Designing a minibinder against a polymerase beta nucleotidyltransferase domain protein

The target is a polymerase beta nucleotidyltransferase domain-containing protein from Pseudomonadota, and the sequence used here may be a single domain of it.

Target sequence: MQSDKLTEMVKICQILAEFPRILFAVLVGSRADGRAKEQSDWDIAVQWRYGEEPLDRIAEHESLRNRLAHELGVIDSKIDLIDLSSVRLAMKALVAEEGRLLVANDELAWSKFLTRTWRELEDFYWERTHAA

Starting minibinder, 75 residues: SEREERLEFLVERFEEAGGWPAFQIALVLAERVDDPELRRRLEEAFDRHAEEYFAEYGEEFAEEFERIRRRLRGQ

This is the structural model for those sequences.
Amino acid sequence: MQSDKLTEMVKICQILAEFPRILFAVLVGSRADGRAKEQSDWDIAVQWRYGEEPLDRIAEHESLRNRLAHELGVIDSKIDLIDLSSVRLAMKALVAEEGRLLVANDELAWSKFLTRTWRELEDFYWERTHAA
Amino acid sequence: SEREERLEFLVERFEEAGGWPAFQIALVLAERVDDPELRRRLEEAFDRHAEEYFAEYGEEFAEEFERIRRRLRGQ
């Protein structure tokens, strides 16, 4: 049980290393908080390098999903791969507050994501308590 | 070429994807696929996904589907 979880995490990190355009990647959901069962989805949030042409970004995103599904022995729909460039504050907050960092190839990008997300949350809550 | 291989890979992913999550792939492909055979495959898969969506969820988003379809046809 414990060694199976470690094996899966090692596989995921090895696969992520094959994608050098990843700035950072974060495990979220039940696999991150210890509630996962064998059939649970793999929820992985990814920040791709900025300024990539959309075709290239989507192709790498889908290639990563396919690679993860293959190595983990699950169908593609079990890999919930989240592109952080296209999500709303609620998902950013989940990643920042509850995520388990898998790789940070660009530690500054990771730090900026955290800072910006926390600042957006502060603005959101201030607006809700002071809006008239 | 490498670009053509990426386009074919994405069309295959779109053909295999079930349901709505594939629309972002279709939008990116609509502006980039020039090969007539690959475009035919893309259009066929789009029509299939749209039919499946309408059968399950109704036609609330029919106008959005038609807009994407026009882009696939180069309109």
């Amino acid at each position: 049980m414990q060694s199976d979880k470690l094996t899966e995490m090692v596989k995921i990190c090895q696969i992520l290393a094959e994608f050098p355009r990843i700035l950072f990647a974060v495990l979220v959901g039940s696999r991150a908080d210890g509630r996962a069962k064998e059939q649970s989805d793999w929820d992985i949030a990814v920040q791709w390098r900025y300024g990539e042409e959309p075709l290239d970004r989507i192709a790498e995103h889908e290639s990563l999903r396919n690679r993860l599904a293959h190595e983990l022995g699950v169908i593609d729909s079990k890999i919930d791969l989240i592109d952080l460039s296209s999500v709303r504050l609620a998902m950013k907050a989940l990643v920042a507050e509850e995520g388990r960092l898998l790789v940070a190839n660009d530690e500054l990008a990771w730090s900026k994501f955290l800072t910006r997300t926390w600042r957006e949350l502060e603005d959101f809550y201030w607006e809700r308590t002071h809006a008239a | 070429s490498e670009r053509e291989e990426r386009l074919e890979f994405l069309v295959e992913r779109f053909e295999e994807a079930g349901g709505w999550p594939a629309f972002q792939i279709a939008l990116v492909l609509a502006e980039r696929v020039d090969d007539p055979e690959l475009r035919r495959r893309l259009e066929e898969a789009f029509d299939r996904h749209a039919e499946e969506y309408f059968a399950e969820y109704g036609e609330e988003f029919a106008e959005e589907f038609e807009r994407i379809r026009r882009r696939l046809r180069g309109q």

The site lies mainly along a helical stretch of the target, from P54 to N66, with E53, D76, D83 and S86 nearby. All structures and binding outcomes here are computed predictions, not measurements. Mutations always refer to the binder, and each design is made from, and compared with, the best design so far.

What do R6K in helix 1 and Q24R in helix 2 do? The starting design has no reliable placement on the target, so neither old residue has defined contacts.

Prediction: The design ranks better, and both mutations are kept. K6 rests against target L55 and A59 and forms a salt bridge with target D56. R24 lies against target I58 and pairs with target D83, despite the like charge of target R57 nearby. The charge pairs may anchor both helices, though neither mutation is tested alone.

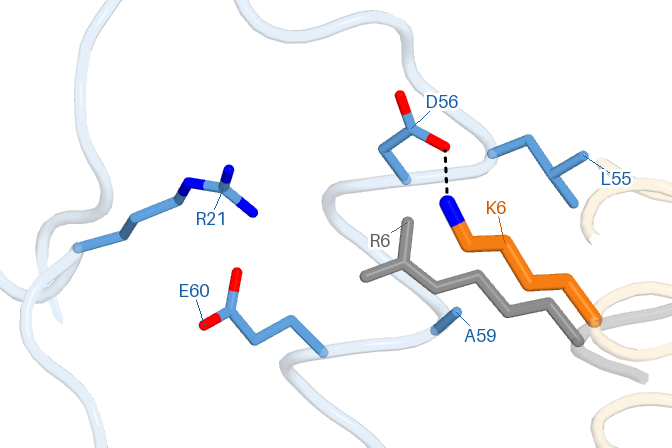
R6K with target R21, L55, D56, A59 and E60; the old side chain is gray, the new one orange and the target blue. These views use one predicted model apiece and draw its polar contacts as dashes; some don't hold up in repeat predictions, and the text doesn't count them.

How does the binder respond to K6R, F9H and I25V? K6 pairs with target D56, F9 in helix 1 covers target E62 and S63, and I25 in helix 2 meets target I58 and E62.

Prediction: It is expected to be a far weaker binder, with no dependable bound structure. Restoring R6 may undo an earlier gain, while polar histidine and shorter valine probably thin the packing.

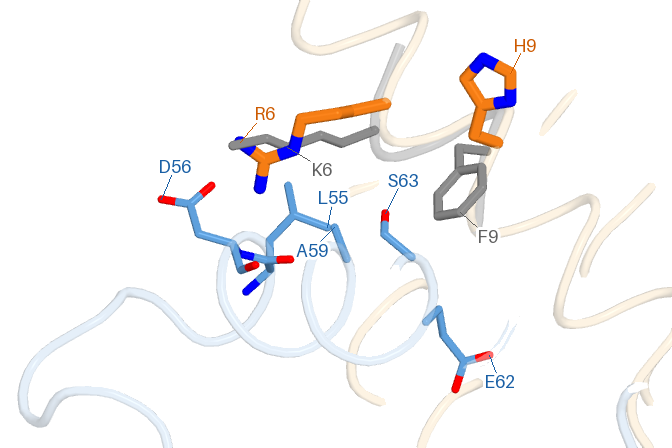
K6R and F9H, overlaid on the earlier pose, with target D56, E62 and S63.

What follows from R3K and F9T? R3, early in helix 1, leans on target L55, and F9 lies over target E62 and S63.

Prediction: Affinity is predicted to be much lower, and the binder's position becomes uncertain. Lysine preserves the charge, so losing the broad phenyl ring is the likelier cause.

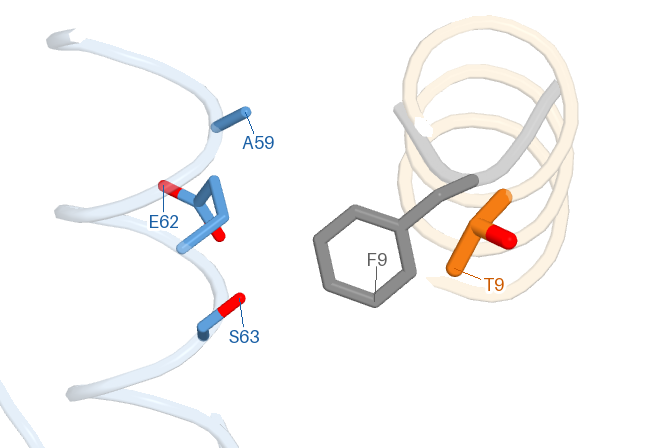
F9T, overlaid on the earlier pose, with target A59, E62 and S63.

What about F9Y with R13T? F9 contacts target E62 and S63. One turn along, R13 forms salt bridges with target E62 and D76, close to target R65.

Prediction: This design ranks far worse and has no clear docking position. Threonine cannot replace those salt bridges, and the tyrosine hydroxyl may be hard to accommodate.

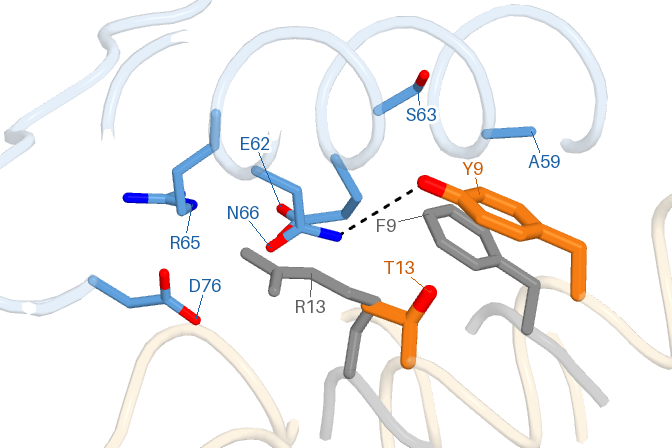
R13T and F9Y with target E62, S63, R65, N66 and D76.

How do F9W, I25T and V28F fare together? F9 and I25 both touch target E62, I25 also meets target I58, and V28 in helix 2 sits against target L55 and I58.

Prediction: A much weaker binder is expected, and its contacts cannot be assigned. The larger rings may crowd the interface, while threonine brings a hydroxyl to a nonpolar contact.

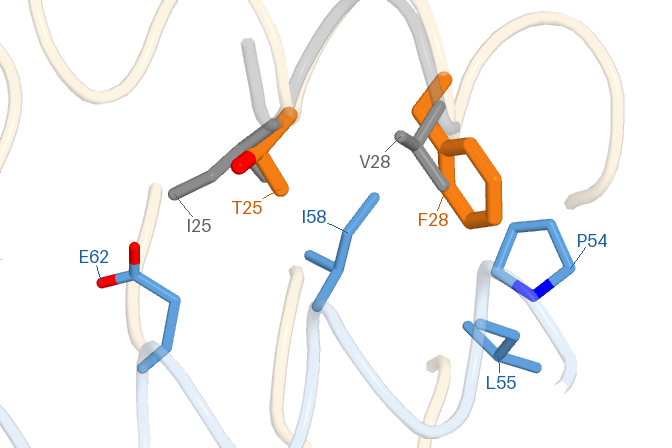
V28F and I25T with target P54, L55, I58 and E62.

What happens with K6H, G18L and V28Y? K6 pairs with target D56, G18 sits in a loop without a lasting target contact, and V28 touches target L55 and I58.

Prediction: The design ranks much worse, with no settled binding mode. Mostly neutral histidine probably gives up the salt bridge, and tyrosine may be too large for valine's place.

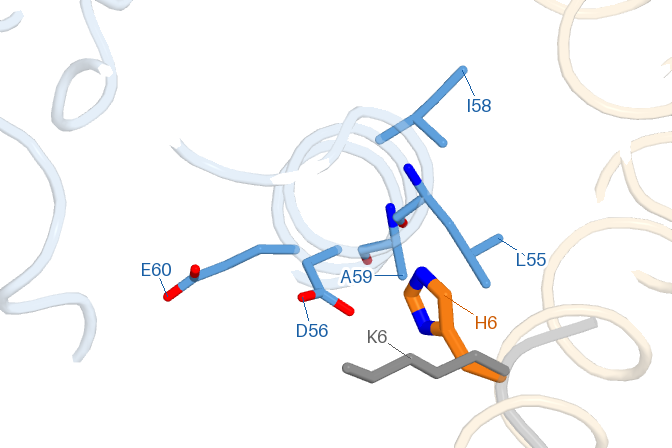
K6H, overlaid on the earlier pose, with target L55, D56 and A59.

Where do R3E and R13G lead? R3 touches target L55, and R13 pairs with target E62 and D76.

Prediction: Predicted affinity is far lower, and no reliable complex emerges. Removing two positive charges and adding a negative one likely suits this acidic surface poorly. Glycine may also loosen helix 1.

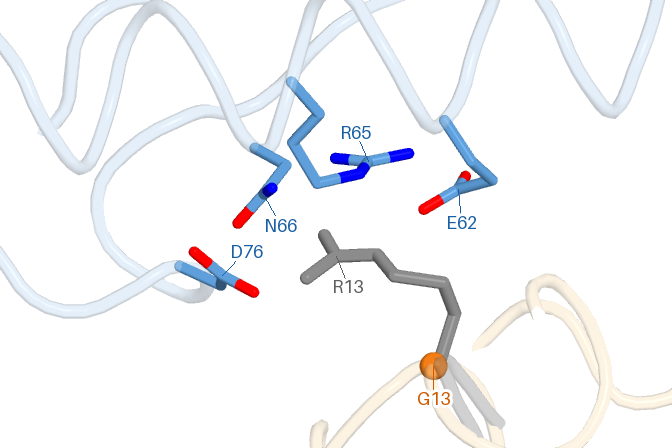
R13G, overlaid on the earlier pose, with target E62, R65, N66 and D76.

What is the effect of F9V and R32W? F9 covers target E62 and S63, while R32 in helix 2 pairs with target E53 and rests on target L55.

Prediction: This is expected to be a far weaker binder, and its placement is unresolved. Valine offers less surface than phenylalanine and tryptophan cannot form a salt bridge, so either could contribute.

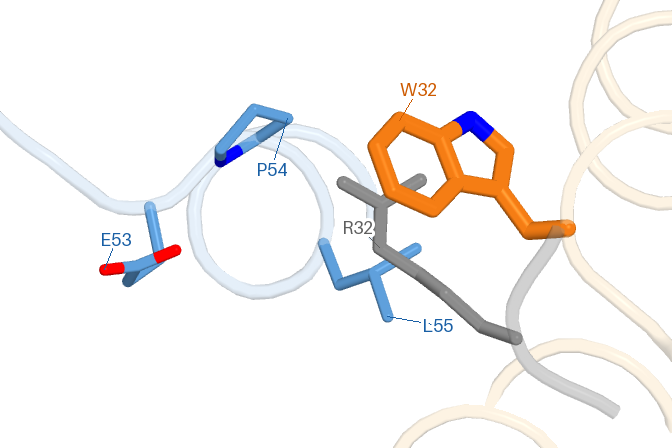
R32W with target E53, P54 and L55.

What do R24Q and I25M change? R24 touches target I58 and pairs with target D83, and I25 contacts target I58 and E62.

Prediction: The design ranks about the same, and the mutations are not kept. Q24 hydrogen-bonds to target S86, and M25 touches the same residues as isoleucine. The salt bridge to target D83 thus appears replaceable, hinting that R6K matters more than Q24R, although methionine could be compensating.

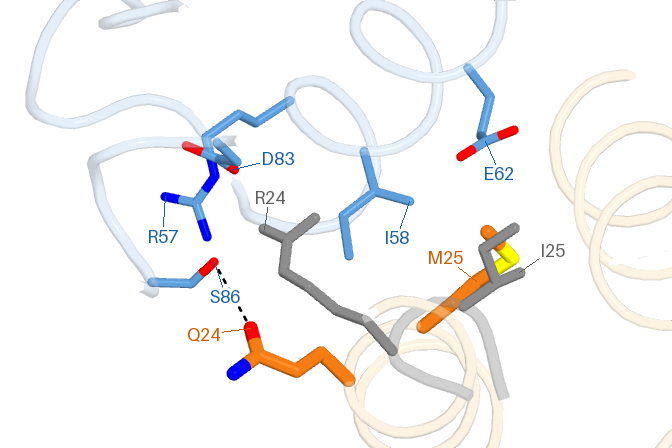
R24Q and I25M with target R57, I58, E62, D83 and S86.

How does helix 2 take P21I, R24P and I25F? P21 has no regular target partner, R24 pairs with target D83, and both R24 and I25 touch target I58.

Prediction: It is expected to give a weaker binder, with no well-defined interface. Proline at position 24 lacks a backbone NH and may distort the helix, and phenylalanine may crowd target I58.

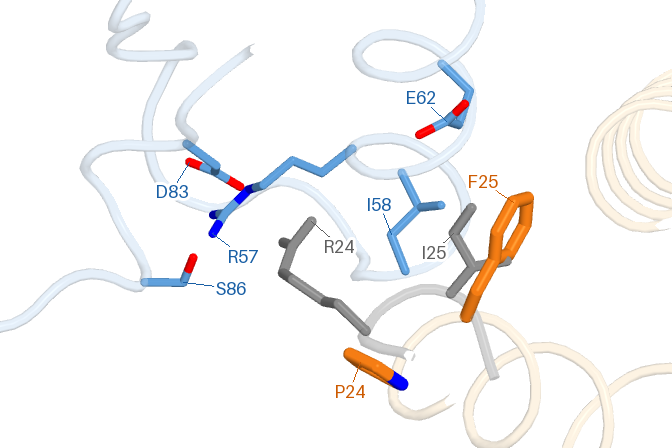
R24P and I25F with target R57, I58, E62 and D83.

What comes of K6F and L10V? K6 pairs with target D56, and L10 in helix 1 nestles among target I58, A59 and E62.

Prediction: The design ranks far worse and cannot be placed with confidence. Phenylalanine removes the charge, and valine, shorter and less suited to helices, probably fills leucine's space poorly.

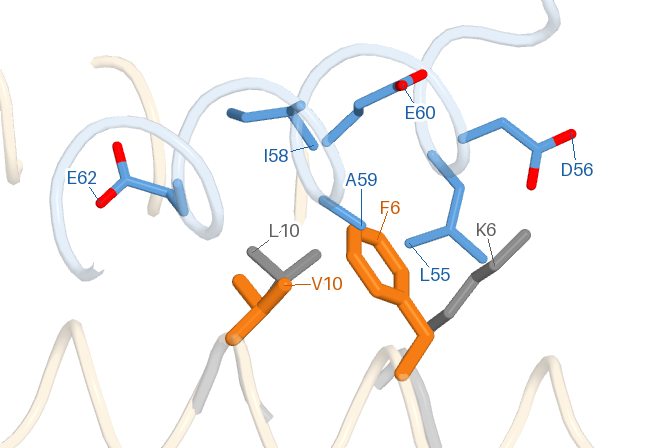
K6F and L10V, overlaid on the earlier pose, with target D56, I58, A59 and E62.

What if R3E comes with R24I? R3 leans on target L55, and R24 contacts target I58 and D83.

Prediction: Predicted affinity is much lower, leaving the bound arrangement unclear. Since glutamine is tolerated at position 24 alongside M25, the lost salt bridge seems an incomplete explanation. Repulsion between E3 and the acidic site, or isoleucine's branched shape, may contribute.

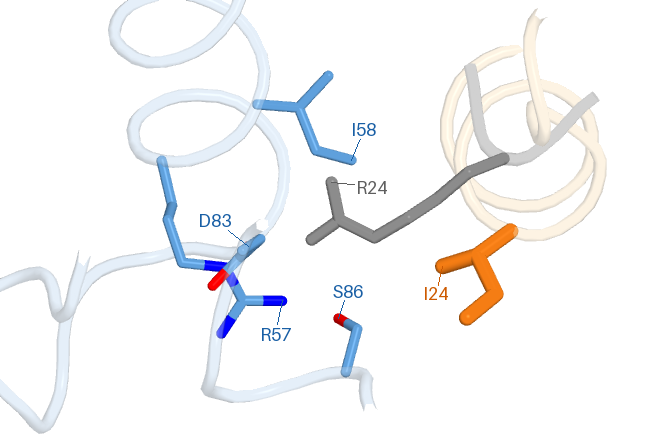
R24I with target R57, I58, D83 and S86.

What do H49R and Y57F do? Both old residues are in helix 3, and neither keeps a contact with the target.

Prediction: The design ranks far better and becomes the best design so far. R49 and F57 also make no lasting target contact, although binder P21 now rests on target R65. The contacts do not explain so large a gain; an effect on the binder's own fold is possible.

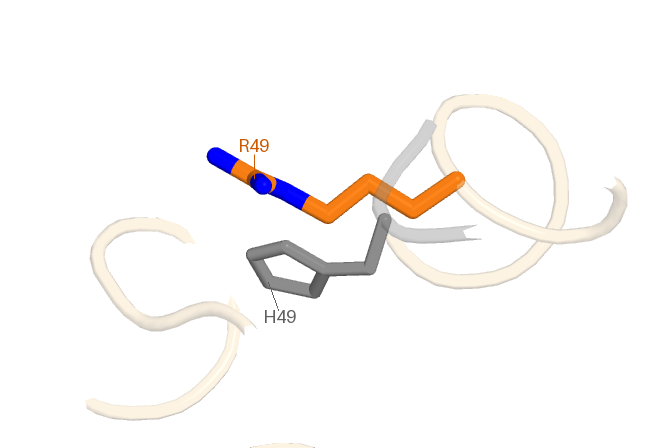
H49R, with no target residue close enough to be drawn.

How do K6Y and L29Y compare? K6 now pairs with target D56 and touches target A59, while L29 in helix 2 only grazes target L55.

Prediction: A far weaker binder is expected, with no trustworthy fit to the target. The salt bridge is presumably lost, and two added rings may hold the helices away.

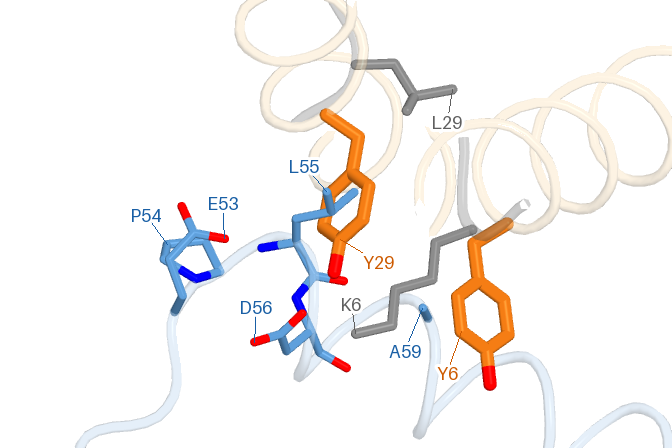
K6Y and L29Y, overlaid on the earlier pose, with target L55, D56 and A59.

What results from K6S, L10H and P21E? K6 pairs with target D56, L10 contacts target I58, A59 and E62, and P21 meets target R65.

Prediction: This design ranks much worse, and its contacts are undefined. Serine lacks lysine's reach and charge, and histidine puts polar atoms into a nonpolar contact, probably outweighing any attraction between E21 and target R65.

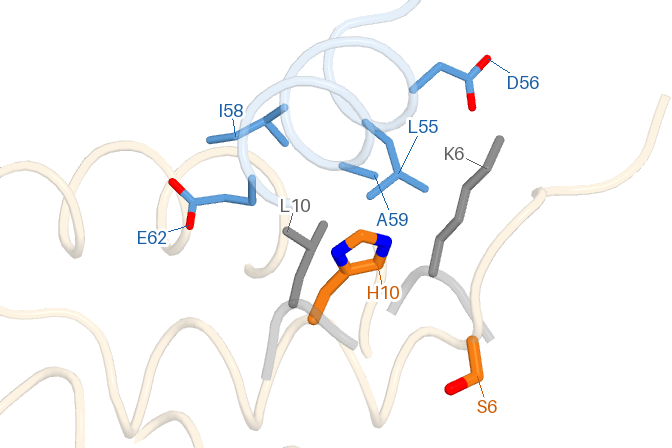
L10H and K6S, overlaid on the earlier pose, with target D56, I58, A59 and E62.

What happens with A17L, G18R and R32Y? Loop residues A17 and G18 have no persistent target contacts, and R32 pairs with target E53 and touches target L55.

Prediction: Predicted affinity is higher, and all three mutations are kept. L17 reaches target D76, while R18 has no steady partner. Y32 hydrogen-bonds to target E53 and lies across target E53, P54 and L55, and binder R3 loses its contact with target L55. The added packing plausibly outweighs the lost salt bridge, but no single mutation can be credited.

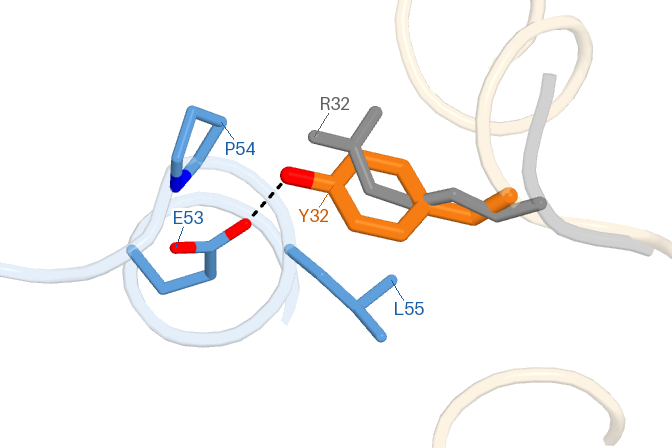
R32Y with target E53, P54 and L55.

What about E12D in helix 1 and E31D in helix 2? Neither glutamate consistently touches the target.

Prediction: Predicted affinity is essentially unchanged, so the best design so far stands. Neither aspartate engages the target, and binder V28 loses its contact with target L55. Keeping the same charges outside the interface probably alters little.

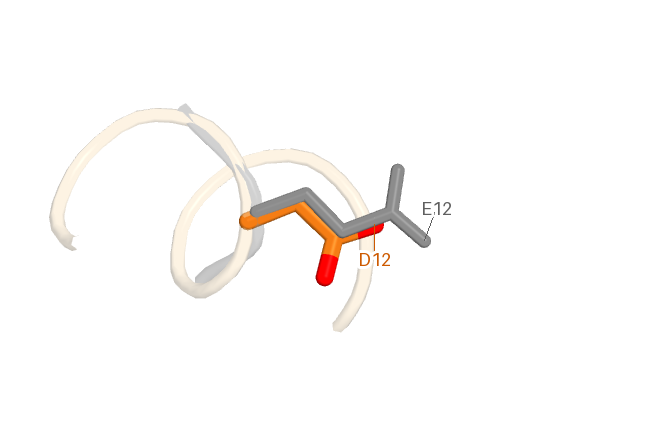
E12D, with no target residue close enough to be drawn.

The best design overall carries R6K, A17L, G18R, Q24R, R32Y, H49R and Y57F. It ranks far better than the start, and its interface is predicted with confidence.

Its sequence: SEREEKLEFLVERFEELRGWPAFRIALVLAEYVDDPELRRRLEEAFDRRAEEYFAEFGEEFAEEFERIRRRLRGQ

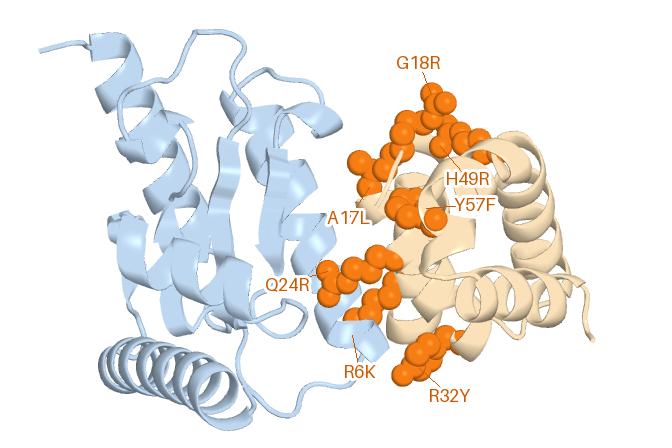
The whole complex, with the target pale blue, the binder pale orange and side chains that differ from the start as orange spheres.

The predictions favor two binder helices with a nonpolar center over target L55, I58 and A59, supplied by L7, L10, I25 and V28. Methionine also appears acceptable at position 25. Beside this center they favor phenylalanine at position 9, over target E62 and S63, and positive side chains facing the target's acids: K6 for target D56, R13 for target D76 and, less strictly, R24 for target D83. R13 also hydrogen-bonds to target N66. At the edges, the favored design sets Y32 across target E53 to L55, L17 against target D76 and P21 against target R65. Away from the interface, R49 and F57 are favored as a pair.

The predictions disfavor designs that replace K6, F9, L10 or R13, put large rings at position 28, add an acid at position 3 or place proline at position 24. Each of these changes comes with other mutations, so the warnings apply most firmly to the combinations tried.